User: How does this starting nanobody sit on its target, an archaeal DUF424 domain-containing protein?

Target: MIYLKINKTEQNEIIALCDSNLIGKSFSEKDLNLDVNERFYKGDVLDEDKIVKILMNARNINIVGEEAMRLAVKHNIVEKENIIKIKNIPHSIIFEI

Nanobody, numbered sequentially rather than by an antibody scheme: QVQLQESGGGLVQPGGSLRLSCAASGFTISSYQMRWYRQAPGEEREFVAFISGSNGYTNYADSVKGRFTISRDNGKNTLYLQMNSLKPEDTAVYFCVAFKAFIPSSWGQGTQVTVSS

Computed backbone of the complex, before any changes:
């Protein structure tokens, strides 16, 4: 199950896509930390088609988890070489420049 | 200085064609995912198409599939959008953008944003 959260400020919008089972967990590897905090990542459960439409229109996307990442790679939103892993948890951030 | 300059728009009859260009300077387009968006007055921008930087995969909004083709010429550092079978609902300002992946040198934290409710 995948959460989608729209994190909006007056000047920014970040779409967070996250596996539901990772919410509230923290992962550390060497000097790297990944904190899957609820406020940023716990959003709505949406159909795949709706998730893809939102991601295609997003300016800043933050993806955590295997299930969320498989969806993003399937639709070519994220390229495999742009995925990092922290304790085997895949993570990727892409953004409009 | 990174710049993108669109051109090739104009007036066309329904069923006609246009080819848009997006000339890039300050960066190499083949290193980035490049996208086309469109925006009609008073509306949010709408995704049209993208082309992947490394492998060249393309993707399209359902409303334009089969009619529009995104492509690039790396030698000219230019992105294109071939628009065929145009409809009145395609009327908009079209613009191109580049997307970058964040790759931390020491694998820093992902972005945390606090949104007030």
């Amino acid at each position: 199950m995948i959460y989608l959260k729209i994190n909006k400020t007056e000047q920014n919008e970040i779409i967070a896509l996250c596996d539901s089972n990772l919410i509230g967990k923290s992962f550390s590897e060497k000097d790297l930390n990944l904190d899957v905090n609820e406020r940023f990542y716990k959003g709505d459960v949406l159909d795949e088609d709706k998730i893809v439409k939102i991601l295609m229109n997003a300016r800043n996307i933050n993806i955590v988890g295997e299930e969320a990442m498989r969806l993003a790679v399937k639709h070519n939103i994220v390229e495999k070489e742009n995925i990092i892993k922290i304790k085997n948890i895949p993570h990727s951030i892409i953004f409009e420049i | 200085q990174v710049q993108l300059q669109e051109s090739g728009g104009g007036l066309v009859q329904p069923g006609g064609s246009l080819r848009l260009s997006c000339a890039a300077s300050g960066f190499t387009i083949s290193s980035y995912q490049m996208r086309w968006y469109r925006q009609a007055p008073g509306e949010e921008r709408e995704f049209v198409a993208f082309i992947s930087g490394s492998n060249g995969y393309t993707n399209y909004a359902d409303s334009v599939k089969g009619r529009f083709t995104i492509s690039r010429d790396n030698g000219k550092n230019t992105l294109y959008l071939q628009m065929n079978s145009l409809k009145p609902e395609d009327t908009a300002v079209y613009f191109c953008v580049a997307f970058k992946a964040f790759i931390p040198s020491s694998w820093g934290q992902g972005t945390q944003v606090t949104v007030s409710s």

Advisor: All structures and outcomes here are computed, not measured. The binder's CDR3 pairs backbone to backbone with target I93, F95 and I97. Its CDR2 meets target N76 and E79, while binder R35, Y37, F47 and F50 gather around target M56. This design is our first reference.

User: Binder F99 rests against target R59, F95 and E96, and binder A101 against target N82. Any binding penalty from F99M with A101S?

Advisor: None is predicted, and no bonus either, so the reference stays. M99 trades target R59 for I94, and S101 hydrogen-bonds to target N82. Position 99 apparently can do without a ring.

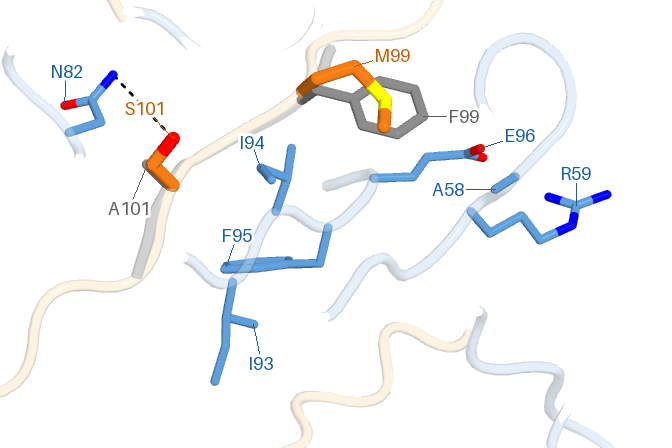
F99M and A101S near target N82, I94 and F95, with old side chains gray, new ones orange and target residues blue. Dashes in these pictures mark polar contacts in a single prediction; the text counts only contacts that most of the models share.

User: Binder Q33 and R35 hydrogen-bond to the target backbone at N76 and M56, respectively. How would Q33N with R35M affect complex formation?

Advisor: It is predicted to be strongly disfavoured, with no reliable placement of the binder. Asparagine may fall short, and methionine cannot donate arginine's hydrogen bond, so either could be responsible.

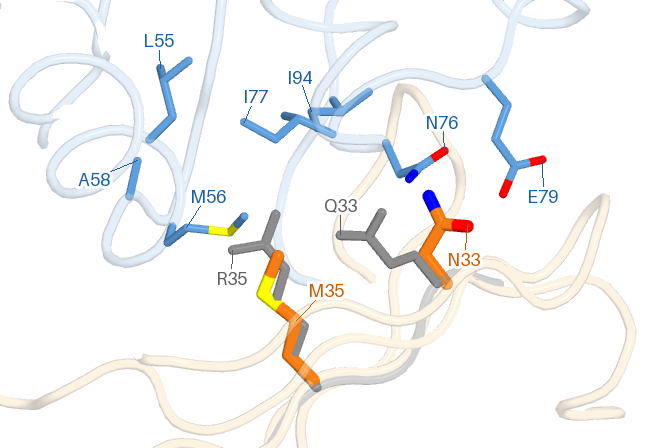
Q33N and R35M overlaid on the reference pose, near target M56 and N76.

User: Binder A101 touches target N82, and binder F102 pairs with target I93. Is the A101Q, F102W candidate tighter or looser?

Advisor: Tighter, by prediction, and it becomes the reference. In a shifted pose, Q101 hydrogen-bonds to target S92 and the backbone of E79 and N82. W102 keeps the pairing and adds target I84. Both larger side chains probably fill unused space.

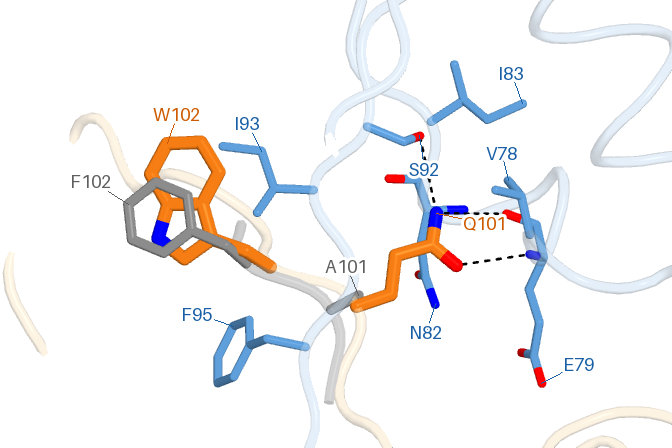
A101Q and F102W beside target E79, N82, S92 and I93.

User: Binder Q33 bonds to target N76, and binder P104 lies against target I84. Is binding lower or higher after Q33S and P104W?

Advisor: Predicted binding is much lower, and no convincing complex emerges. Serine may not reach the target backbone, while replacing proline with tryptophan could distort CDR3.

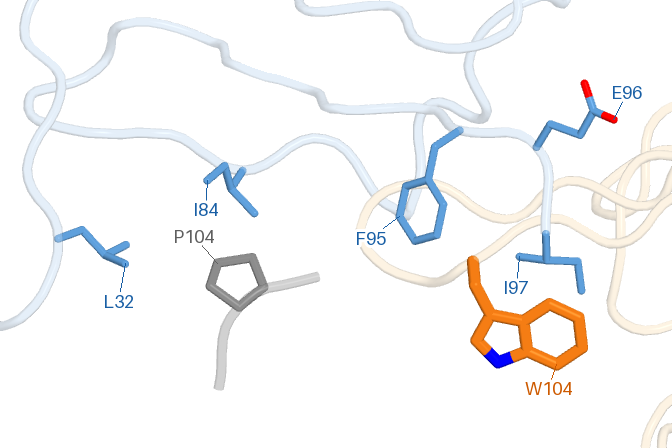
P104W superimposed on the reference pose, near target I84 and F95.

User: Binder R35 and F50 both meet target M56, and F50 also touches target N76. Any penalty from R35Y with F50S?

Advisor: Yes, a large predicted penalty, with the binding geometry unresolved. Removing a flexible hydrogen-bond donor and a neighbouring ring plausibly dismantles the seat for target M56.

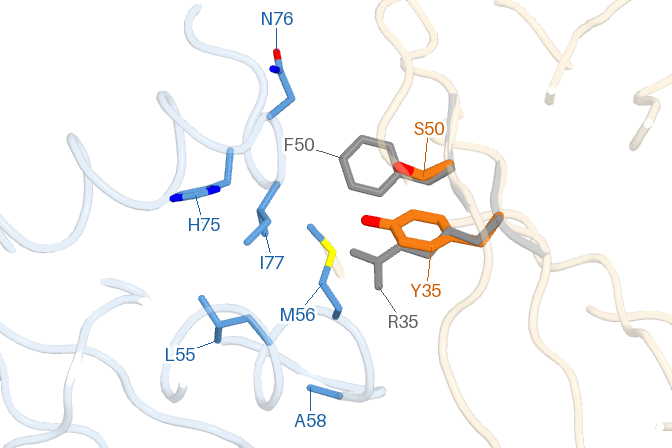
R35Y and F50S overlaid on the reference pose, around target M56 and N76.

User: Binder G53 bonds through its backbone to target E79, while binder K100 pairs with target F95 and touches I97. Predict the effect of G53T with K100W.

Advisor: Complex formation is predicted to be disfavoured. T53 bonds to target E79, but binder S52 stops doing so. W100 retains target F95 and loses I97, so its bulk seems to buy nothing.

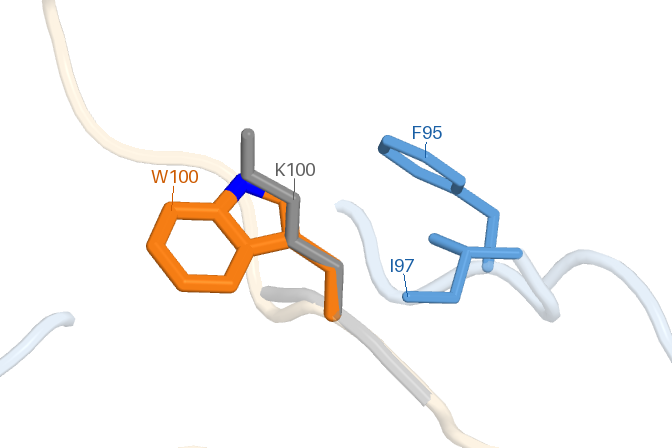
K100W beside target F95 and I97.

User: Does Q33I with K100I, changing the residues that meet target N76 and F95, give a tighter or looser binder?

Advisor: Far looser in the prediction, with no dependable pose. Isoleucine cannot make glutamine's side-chain hydrogen bond. Every candidate altering Q33 so far suffers, though always with another mutation present.

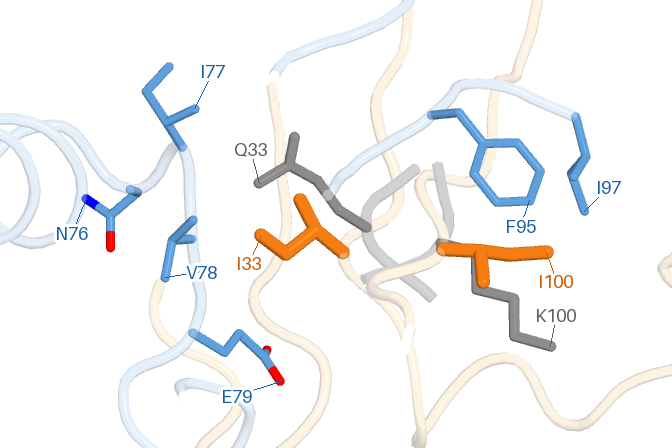
Q33I and K100I with target N76, F95 and I97.

User: Binder S52 and S54 bond to target E79, binder A98 pairs with target I97, and binder P104 touches target I84. Is binding lower or higher after S52V, S54P, A98M and P104S?

Advisor: Much lower, as modelled, and the binder's position is uncertain. Lost hydroxyls or altered loop shapes could contribute, but no single mutation can be blamed.

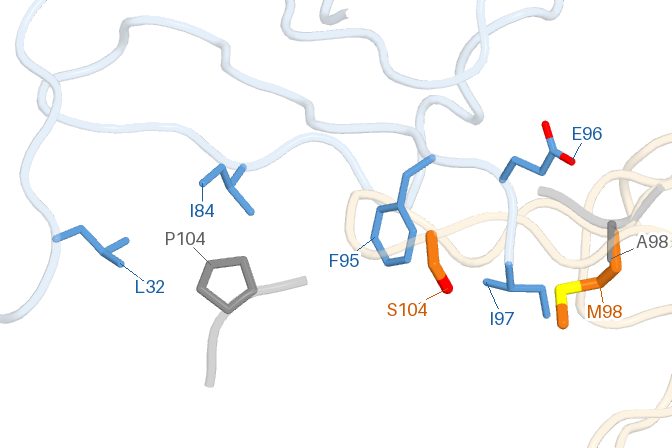
A98M and P104S laid over the reference pose, near target I84 and I97.

User: Binder Y32 and A98 contact target I97, binder F50 meets target M56, and binder Q101 bonds to target S92. Any penalty from Y32F, F50I, A98D and Q101L?

Advisor: Yes, a heavy one is predicted, without a trustworthy pose. Leucine cannot reproduce glutamine's hydrogen bonds, and aspartate may sit poorly against hydrophobic target I97.

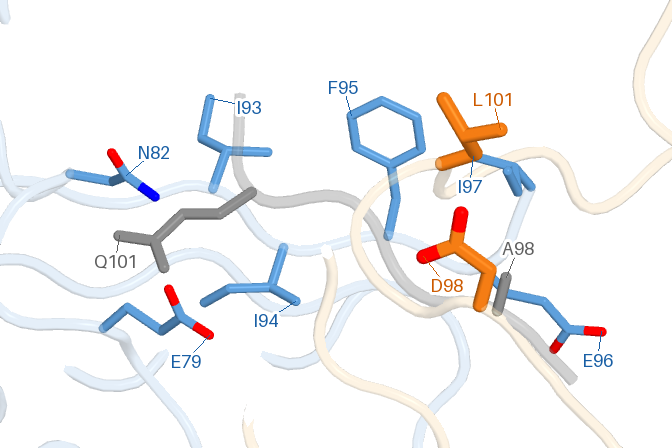
A98D and Q101L on the reference pose, near target N82, I94 and I97.

User: Binder S52 bonds to target E79, and binder W102 covers target I84 and I93. What do S52N and W102Y do to complex formation?

Advisor: They are predicted to leave it about the same, so neither is kept. N52 bonds to the backbone of target N76, while Y102 keeps target I93 but loses I84. Gains and losses may cancel.

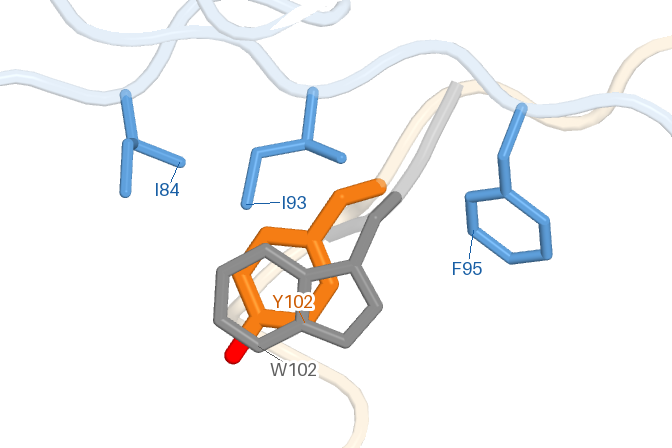
W102Y beside target I84 and I93.

User: Binder N59 only grazes target M56 and H75, and binder S106 has no lasting contact. Tighter or looser with N59F and S106T?

Advisor: Neither; predicted affinity roughly matches the reference, which stays. F59 settles against target M56 and T106 remains uninvolved. Binder S52 loses its bond to target E79, perhaps offsetting the added packing.

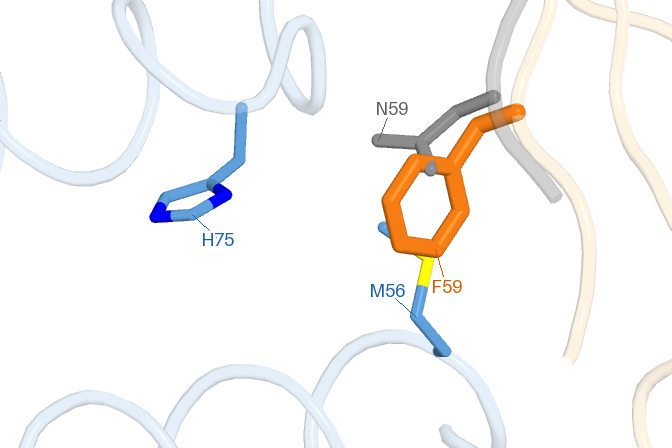
N59F beside target M56 and H75.

User: Binder I29 and S31 make no regular contact, S52 bonds to target E79, and binder F99 lies against target A58, R59 and I94 through E96. Is binding lower or higher after I29V, S31T, S52V and F99R?

Advisor: Predicted binding is much higher, making this the reference. The pose shifts: R99 hydrogen-bonds to the backbone of target A58 and lies along I94, while binder V52 meets target N76. Binder W102 gains target H91 and N82; binder V29 and T31 stay uninvolved. Arginine's long stem and polar tip may suit this site, though its contribution is not isolated.

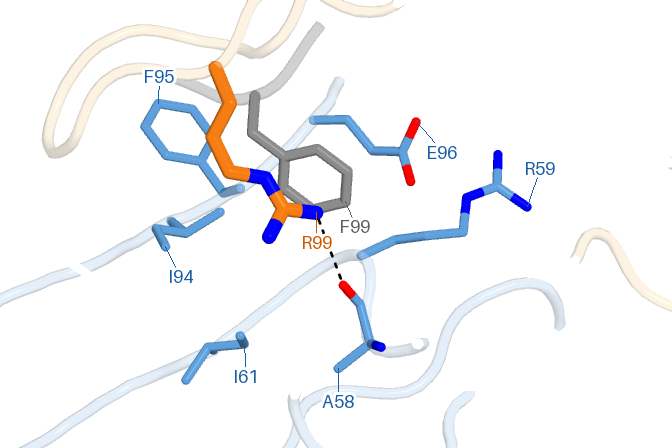
F99R among target A58, R59 and I94.

User: Binder Q101 bonds to target E79 and S92, and binder P104 now rests on target F95 and I97. Any penalty from Q101S with P104R?

Advisor: Yes, a penalty is predicted. S101 still bonds to target S92 but loses V78 and E79. R104 bonds to the backbone of target E96 but gives up I97. The lost reach and packing probably outweigh that new bond.

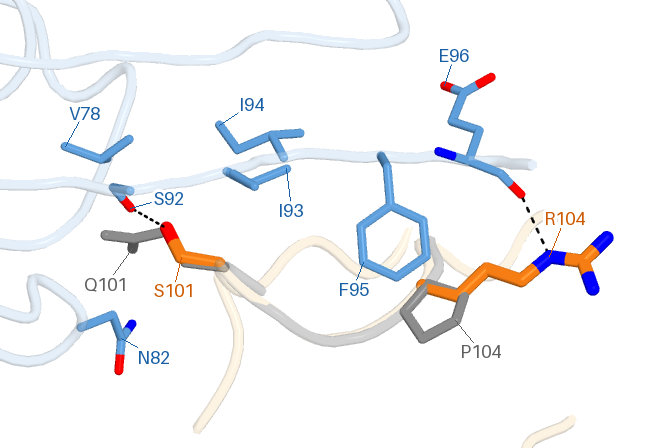
Q101S and P104R with target V78, S92, F95 and E96.

User: Binder Y57 leans on target N76, while binder K100 now just brushes target N82. Predict the outcome of Y57L with K100Y.

Advisor: Complex formation is predicted to be strongly disfavoured. L57 scarcely reaches target N76, and binder W107 loses a bond to target E96. Yet binder Y100 pairs with target F95 and touches I97, so the contacts only partly explain the drop.

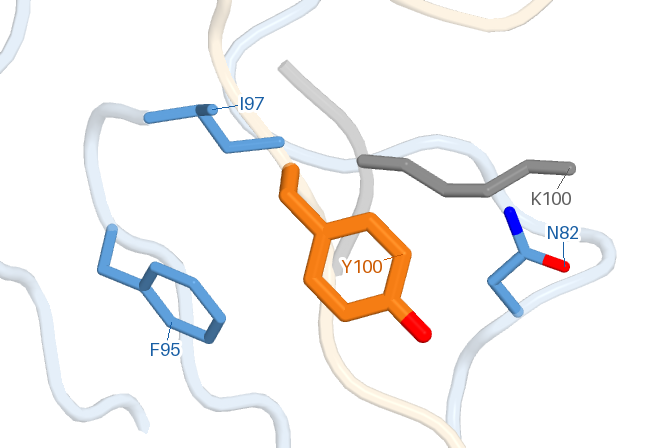
K100Y near target N82, F95 and I97.

User: Binder S54 hardly reaches target E79, and binder N55 has no stable contact. Is the S54G, N55S candidate tighter or looser?

Advisor: It is modelled as tighter and becomes the reference. Neither new residue steadily touches the target, so contacts do not explain this. Glycine might ease the CDR2 turn.

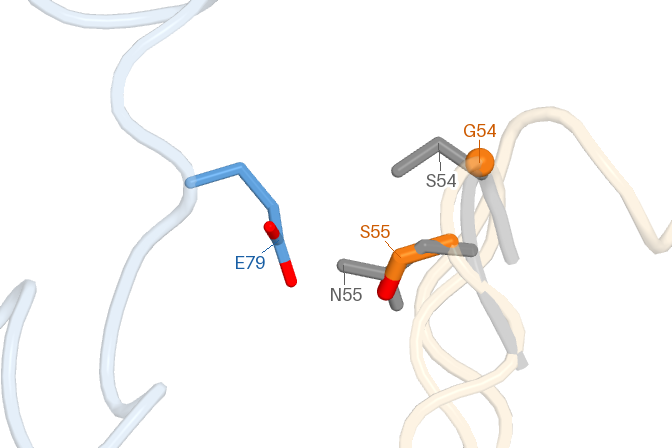
S54G and N55S shown with target E79.

User: Binder R99 bonds to the backbone of target A58, and binder S105 to that of target F95. Is binding lower or higher after R99L and S105Y?

Advisor: It is expected to be far lower, with no credible placement. Leucine forfeits arginine's bond, but nonpolar phenylalanine and methionine are accommodated there in earlier designs, so crowding by Y105 may also matter.

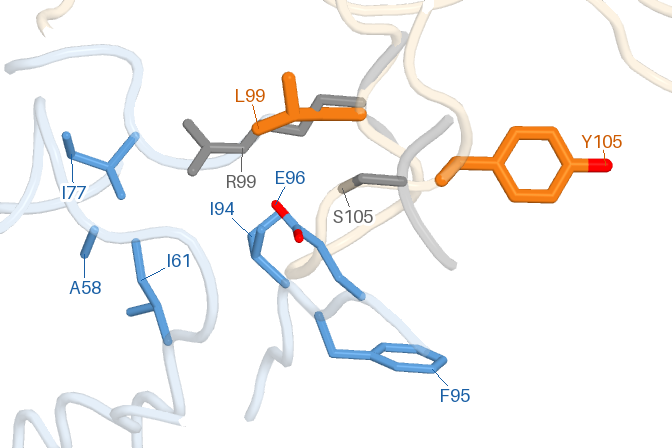
R99L and S105Y overlaid on the reference pose, near target A58 and F95.

User: Which design comes out best, and what does this target want?

Advisor: The best carries I29V, S31T, S52V, S54G, N55S, F99R, A101Q and F102W, and is predicted to bind far better than the start, in a confidently modelled complex.

Its sequence: QVQLQESGGGLVQPGGSLRLSCAASGFTVSTYQMRWYRQAPGEEREFVAFIVGGSGYTNYADSVKGRFTISRDNGKNTLYLQMNSLKPEDTAVYFCVARKQWIPSSWGQGTQVTVSS

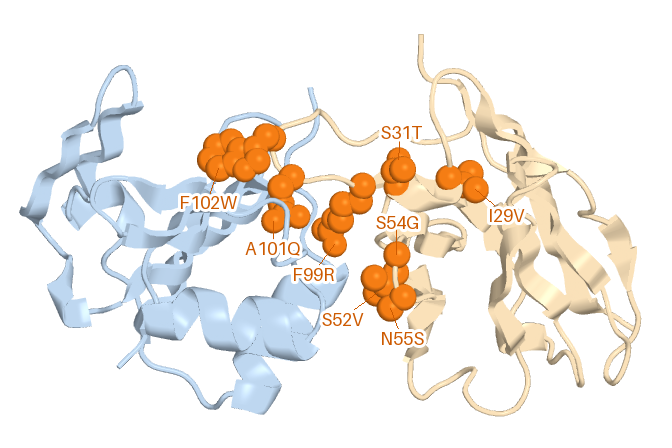
The final complex, with the target pale blue, the binder pale orange and mutated side chains as orange spheres.

The predictions favour long polar side chains that reach the target's backbone: binder Q33, R35, R99 and Q101 bond to target N76, M56, A58 and E79, respectively. They also favour an aromatic residue at binder 102 against target I93, with compact binder P104 and S105 beside target F95. Binder aromatics Y37, F47, F50 and Y57 carry the patch around target M56 and N76, where binder 52 accepts valine.

The changes to avoid, judging from combined mutations, are shortening those polar side chains or making them nonpolar, removing the rings at binder 50 and 57, and putting large hydrophobic residues at 100 or bulky ones at 104 and 105.